The target is the Up-regulated in Daf-2 domain-containing protein from Caenorhabditis brenneri.

Target sequence: MSDQPYQKAPSDLFVNERKAKVSLMNGSNILFMARVCYQYTGQTPQFSKFMVIAPGEWVTAFDPITYWTGVGTSGQIQWKIQGIRLEESHSDNDLTIKYNGKAYTHGGLMQTNGGAWMTHNLWAGDEGRWIELTLGQPNGRISSPVIGSEDWPFTDA

Starting minibinder sequence: GKSLADRLLDELDKQQANAPPKLKLSKKQKKRARRILRKVAKKTAKKVKKKVTKSNVKKLVALTIEAVLVWGDVPDEQIIDFLMAIVDLLFAD

The two are predicted to dock like this:
């Protein structure tokens, strides 16, 4: 036993570090190359890799993200989806992107809400759960277990 | 001949001279774009065995300009990762 006086640890009810998992699903009918951006206030933003996501497919964006809950926390949890459409092309040349035996051209760069960070907070009950982002046109969506779903514009930049 | 880096940087200058106002980079943004393209060139030269065509160079530069303008709030490495994902797709068989 150390020489230090015994003290009880502070209550977890004030500040609790939590982790969750984040997915990105392509809810559109075209191929996308896209990623998720995540930020808790005061922390360095996290950026997933760009991933090619077929219609109806989903991928892991983060495992994990970190957030905090409890009395006295004032942080916001902020999100973006960034991406580029991949549209099938009849031409196959050095200007086209090749994927699964098909040729694609790309559209302009897209992002949620004109590039503004979008707030969707997480709670204790979200810990260890999947936070599901969906890209689509004209909206992206976030769905979290505790507070449910919220839509954001997802448009050409 | 010219290195891939020099080809990309020359094309940046060309596209900027001819760019409409909405695609003009500030001095700071152009310096950033040059730094990004040098890194992309180095990574591409190590990864890609095929010839990088004039059209490939034009596309990478155009996307770099757009990324610096549109996704300007992200660190350089995040734009480099985007461009390298494009490189991977352009040269996939």
């Amino acid at each position: 036993m150390s020489d230090q006086p015994y003290q009880k640890a502070p209550s977890d009810l004030f500040v609790n570090e939590r982790k969750a998992k984040v997915s990105l699903m392509n809810g559109s009918n075209i191929l996308f190359m896209a990623r998720v951006c995540y930020q808790y206030t005061g922390q360095t933003p996290q950026f997933s890799k760009f991933m090619v996501i077929a219609p109806g497919e989903w991928v892991t964006a983060f495992d994990p993200i970190t957030y905090w809950t409890g009395v006295g926390t004032s942080g916001q949890i902020q999100w973006k989806i960034q991406g580029i459409r991949l549209e099938e092309s009849h031409s196959d040349n050095d200007l086209t992107i090749k994927y699964n035996g098909k040729a694609y051209t790309h559209g302009g760069l897209m992002q949620t809400n004109g590039g503004a960070w979008m707030t969707h907070n997480l709670w204790a009950g979200d810990e260890g759960r999947w936070i599901e982002l969906t890209l689509g046109q004209p909206n992206g969506r976030i769905s979290s277990p505790v507070i449910g779903s919220e839509d954001w514009p997802f448009t050409d930049a | 001949g010219k290195s891939l880096a020099d080809r990309l940087l020359d094309e940046l200058d060309k596209q900027q001279a001819n760019a409409p106002p909405k695609l003009k980079l500030s001095k700071k943004q152009k310096k950033r774009a040059r730094r990004i393209l040098r890194k992309v060139a180095k990574k591409t030269a190590k990864k890609v065995k095929k010839k990088v065509t004039k059209s490939n160079v034009k596309k990478l530069v155009a996307l770099t300009i757009e990324a610096v303008l549109v996704w300007g709030d992200v660190p350089d490495e995040q734009i480099i990762d985007f461009l390298m994902a494009i490189v991977d797709l352009l040269f996939a068989d």

All structures and outcomes here are computed predictions, and none has been confirmed by experiment.

## Mutant 1: L89→I

Does L89→I, in binder helix 4, bind better or worse than the starting design?

Result: Worse, in the prediction, so L89 stays. Leucine rests against target V52 and I97 and shares a backbone hydrogen bond with K98. Isoleucine adds target M33 but loses that bond, and the salt bridge from binder D73 to target K80 also disappears. Branching next to the backbone may suit this helical site poorly.

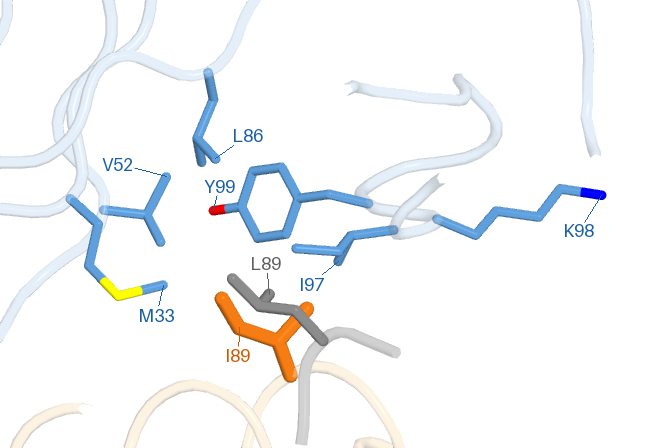
L89→I, with the old side chain in gray, the new in orange and target residues, including M33, V52 and I97, in blue. Each close-up shows one of several predicted models, with close polar atoms joined by dashes; the description keeps to bonds found in a majority of the models.

## Mutant 2: L89→W

Does L89→W hurt binding?

Result: Yes, predicted binding suffers, and the mutation is dropped. Tryptophan keeps target V52 and I97 and reaches M33, L86 and Y99, without the K98 bond. Fit seems to matter more here than the amount of surface touched.

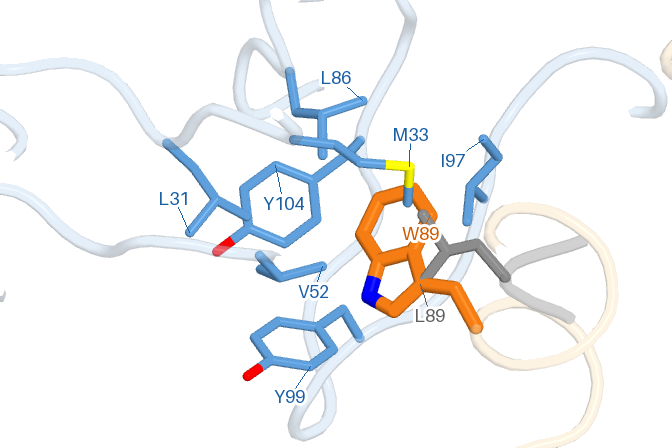
L89→W among target M33, V52, L86, I97 and Y99.

## Mutant 3: L89→D

Does L89→D compromise binding?

Result: Yes, modelled binding is severely compromised, so leucine remains. Of leucine's partners, aspartate retains only target I97. Placing a charge in this hydrophobic patch probably costs favorable interactions with water.

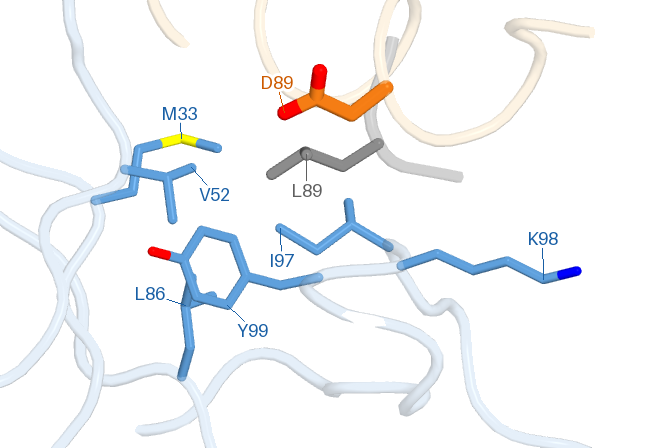
L89→D near target V52, I97 and K98.

## Mutant 4: I86→K

What is the call on I86→K in binder helix 4: keep, cut or indifferent?

Result: Cut; predicted binding is far worse. Isoleucine lies against target M33, whereas the lysine mutant cannot be placed reliably on the target. A charge beside methionine is a plausible cause, though there are no trustworthy new contacts to check.

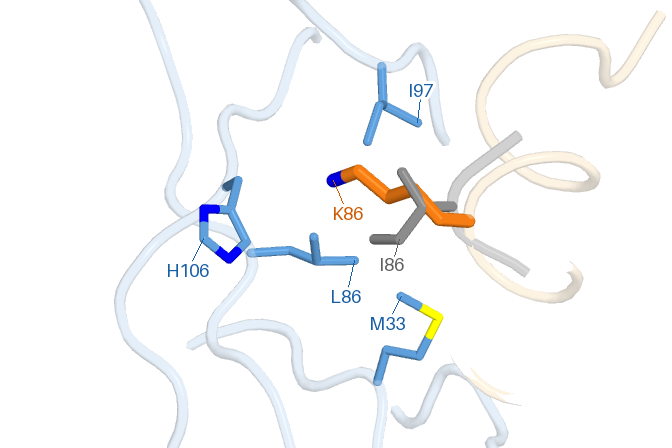
I86→K with target M33, L86, I97 and H106.

## Mutant 5: E66→I

Does E66→I, in helix 3, make the binder less effective?

Result: Yes, it is predicted to be much less effective, and E66 stays. Glutamate touches target L109, which might seem a good partner for isoleucine. Yet the mutant's placement is uncertain, so contacts cannot explain the loss.

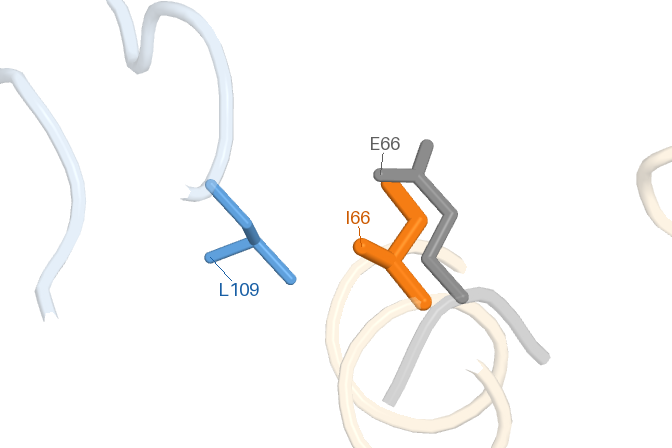
E66→I beside target L109.

## Mutant 6: T53→A

Is the effect of T53→A, in a binder loop, positive, negative or null?

Result: Negative for computed affinity, so threonine is retained. It nestles against target D94 and hydrogen-bonds to it. Alanine, smaller and without a hydroxyl, makes no lasting contact, which likely accounts for the decline.

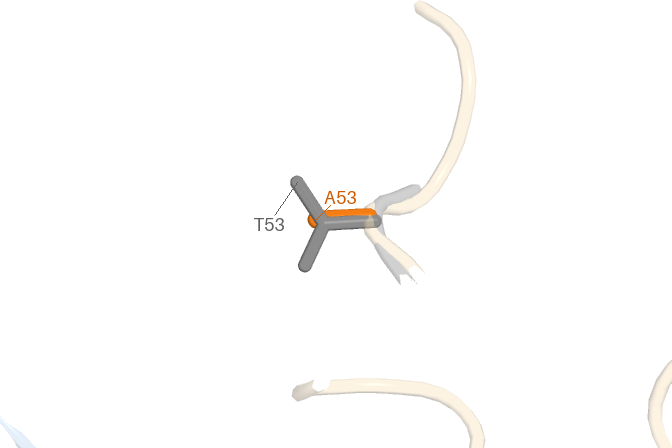
T53→A, with the old binder overlaid on the new pose and no target residue close enough to draw.

## Mutant 7: K14→E

Would K14→E, in binder helix 1, bind better or worse than the running best?

Result: Better, by prediction, and E14 joins the running best. Neither residue consistently touches the target. Elsewhere, binder W71 gains contact with target Q111 and a hydrogen bond to the M110 backbone. The charge reversal may act indirectly, but the contacts do not show how.

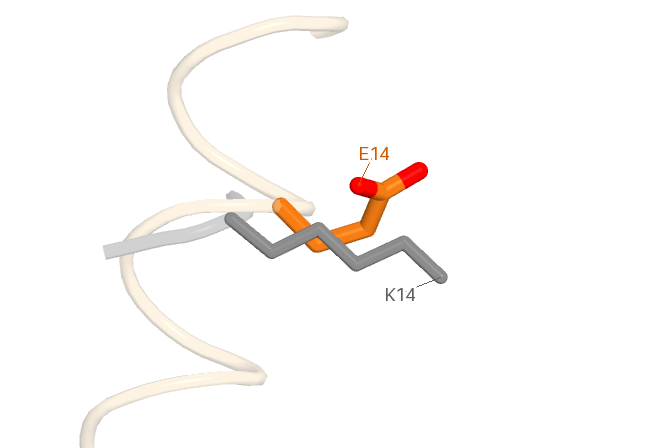
K14→E, with no target residue near enough to draw.

## Mutant 8: W71→V

Does W71→V, in a binder loop, harm binding?

Result: Yes, modelled binding weakens, so W71 stays. Tryptophan spans target F50, Q82, G83, L109 and Q111 and bonds to the M110 backbone. Valine only grazes L109, and the binder sits differently, suggesting that the large ring anchors it.

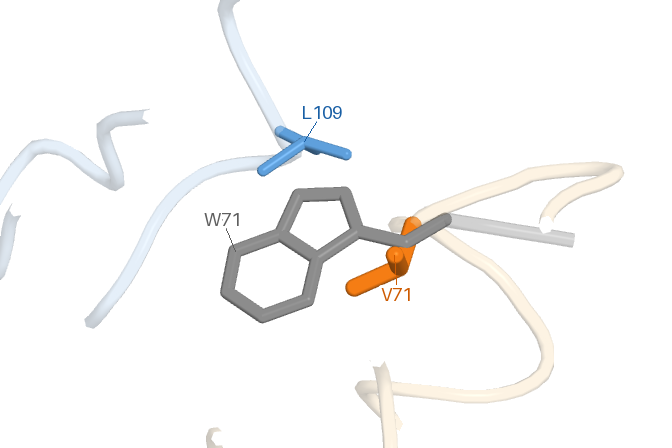
W71→V near target L109, with the old binder overlaid on the new pose.

## Mutant 9: F82→Y

Is binding compromised by F82→Y in binder helix 4?

Result: Yes, predicted binding falls sharply, and F82 remains. Both rings contact target M33, F50, I84 and L109, but binder W71 loses its bond to the target M110 backbone. The added hydroxyl is probably poorly accommodated among these nonpolar side chains.

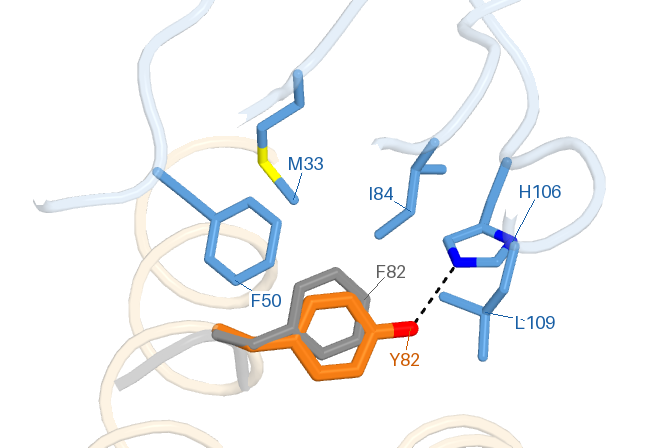
F82→Y among target M33, F50, I84 and L109.

## Mutant 10: V70→E

Keep, cut or indifferent: which fits V70→E in binder helix 3?

Result: Cut; computed binding worsens. Valine touches target L109 and A157, and its backbone bonds to Q111. Glutamate keeps only A157, while neighboring binder W71 loses target G83 and the M110 bond. A compact nonpolar residue appears better suited beside L109.

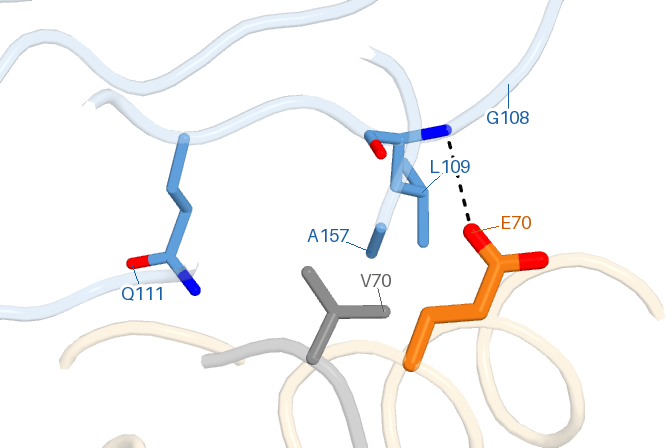
V70→E with target L109, Q111 and A157.

## Mutant 11: N56→Q

Does N56→Q, in helix 3, render the binder less effective?

Result: No, it is predicted to be more effective, and Q56 is carried forward with E14. Both amides hydrogen-bond to the backbone of target D94, but the longer glutamine also leans against that residue. Binder L90 gains contact with target L95, while binder K59 loses its bond to the L95 backbone. The added packing may outweigh that loss.

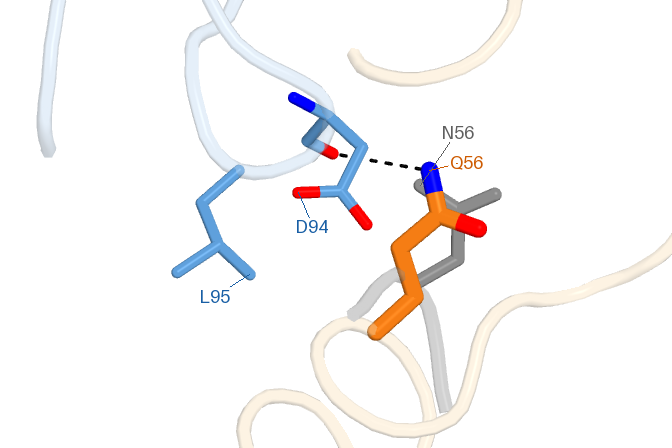
N56→Q beside target D94 and L95.

## Mutant 12: L63→V

Is the effect on affinity of L63→V, in binder helix 3, positive, negative or null?

Result: Strongly negative in the prediction, so L63 stays. Both residues meet target H106, so the contacts alone do not explain it. Valine's shorter reach or lower helix propensity could contribute.

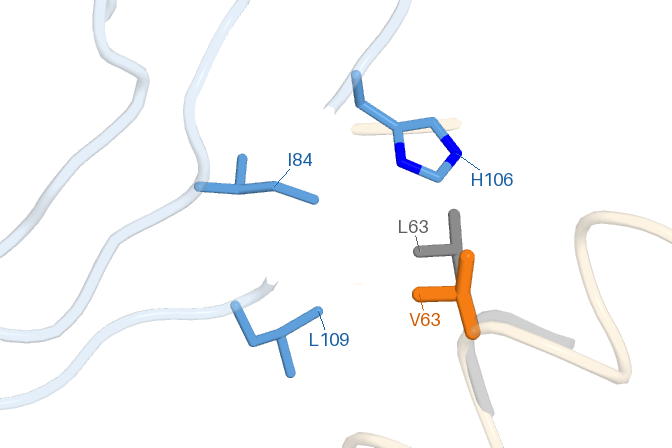
L63→V with target I84, H106 and L109.

## Mutant 13: A5→E

Would A5→E, in binder helix 1, bind better or worse than the running best?

Result: Neither; expected binding is about the same, and A5 is retained. Neither side chain has a lasting contact with the target, consistent with the flat outcome.

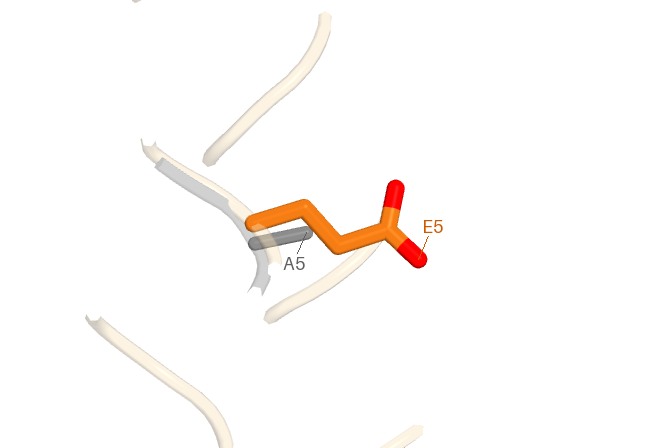
A5→E, with no target residue within drawing range.

## Mutant 14: L89→F

Does L89→F, in binder helix 4, hurt binding?

Result: Yes, predicted binding suffers, and leucine stays. In the running best, L89 touches only target V52 and I97. Phenylalanine adds M33, Y99 and the K98 backbone bond, yet still loses. Leucine's shape therefore seems a better explanation than that bond for the outcomes at this position.

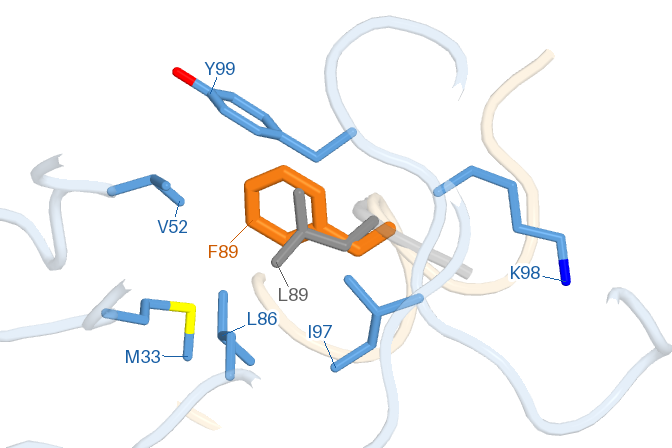
L89→F among target M33, V52, I97, K98 and Y99.

## Mutant 15: W71→L

Does the binder loop mutation W71→L compromise binding?

Result: Yes, computed binding is much weaker, so tryptophan remains. In the running best it covers target F50, Q82 and L109, whereas leucine reaches only Q82. Binder Q78 also loses a backbone hydrogen bond to target R35, although binder L90 picks up target I97. As with valine, a smaller aliphatic group apparently cannot replace the broad ring.

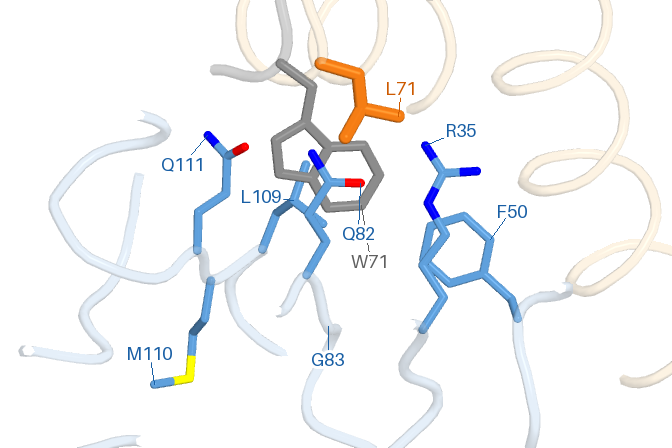
W71→L with target R35, F50, Q82 and L109.

## Mutant 16: V74→D

What is the call on V74→D in the same binder loop: keep, cut or indifferent?

Result: Keep; predicted binding improves. Valine touches only target F47. Aspartate preserves that contact and adds a salt bridge to target R35 and a hydrogen bond to Q82. These gains seem to outweigh the links lost from binder E66, V70 and D73 to target L109, Q111 and K80, respectively.

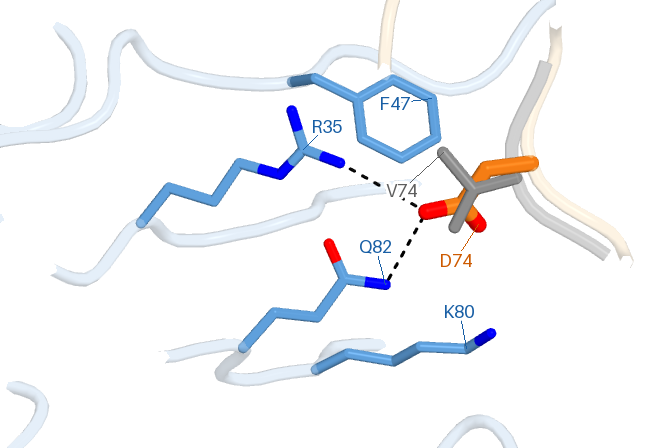
V74→D among target R35, F47, K80 and Q82.

## What the target wants

The best design carries K14→E, N56→Q and V74→D. It is predicted to bind far better than the start, with a confidently modelled interface.

Final sequence: GKSLADRLLDELDEQQANAPPKLKLSKKQKKRARRILRKVAKKTAKKVKKKVTKSQVKKLVALTIEAVLVWGDDPDEQIIDFLMAIVDLLFAD

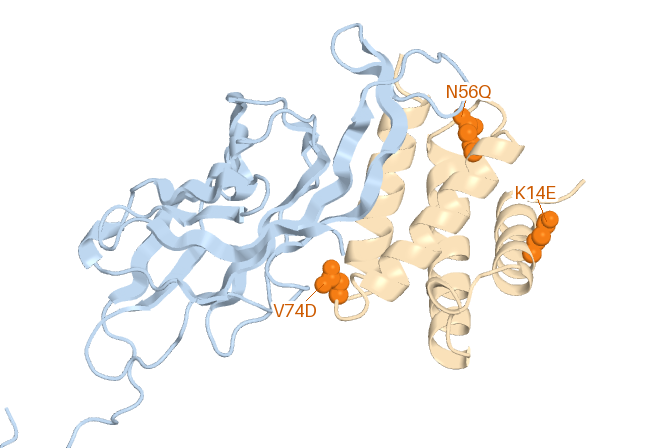
The final complex, with the target in pale blue, the binder in pale orange and the changed side chains as orange spheres.

The predictions favor a closely fitted hydrophobic face on binder helix 4: F82 against target M33, F50 and I84, I86 against M33, and L89 against V52 and I97. They also favor the broad ring of binder W71 over target F50, Q82 and L109, with binder V70 beside L109 and binder L63 on target H106.

Around this core, they favor polar residues with specific partners: binder T53 and Q56 at target D94, and binder D74 at target R35 and Q82. Glutamate is preferred at binder positions 14 and 66, for reasons the contacts leave open.

The changes they disfavor in the binder are charges at 70, 86 or 89, a hydroxyl on the ring at 82, smaller residues at 53, 63 or 71, and aromatic or β-branched replacements for L89.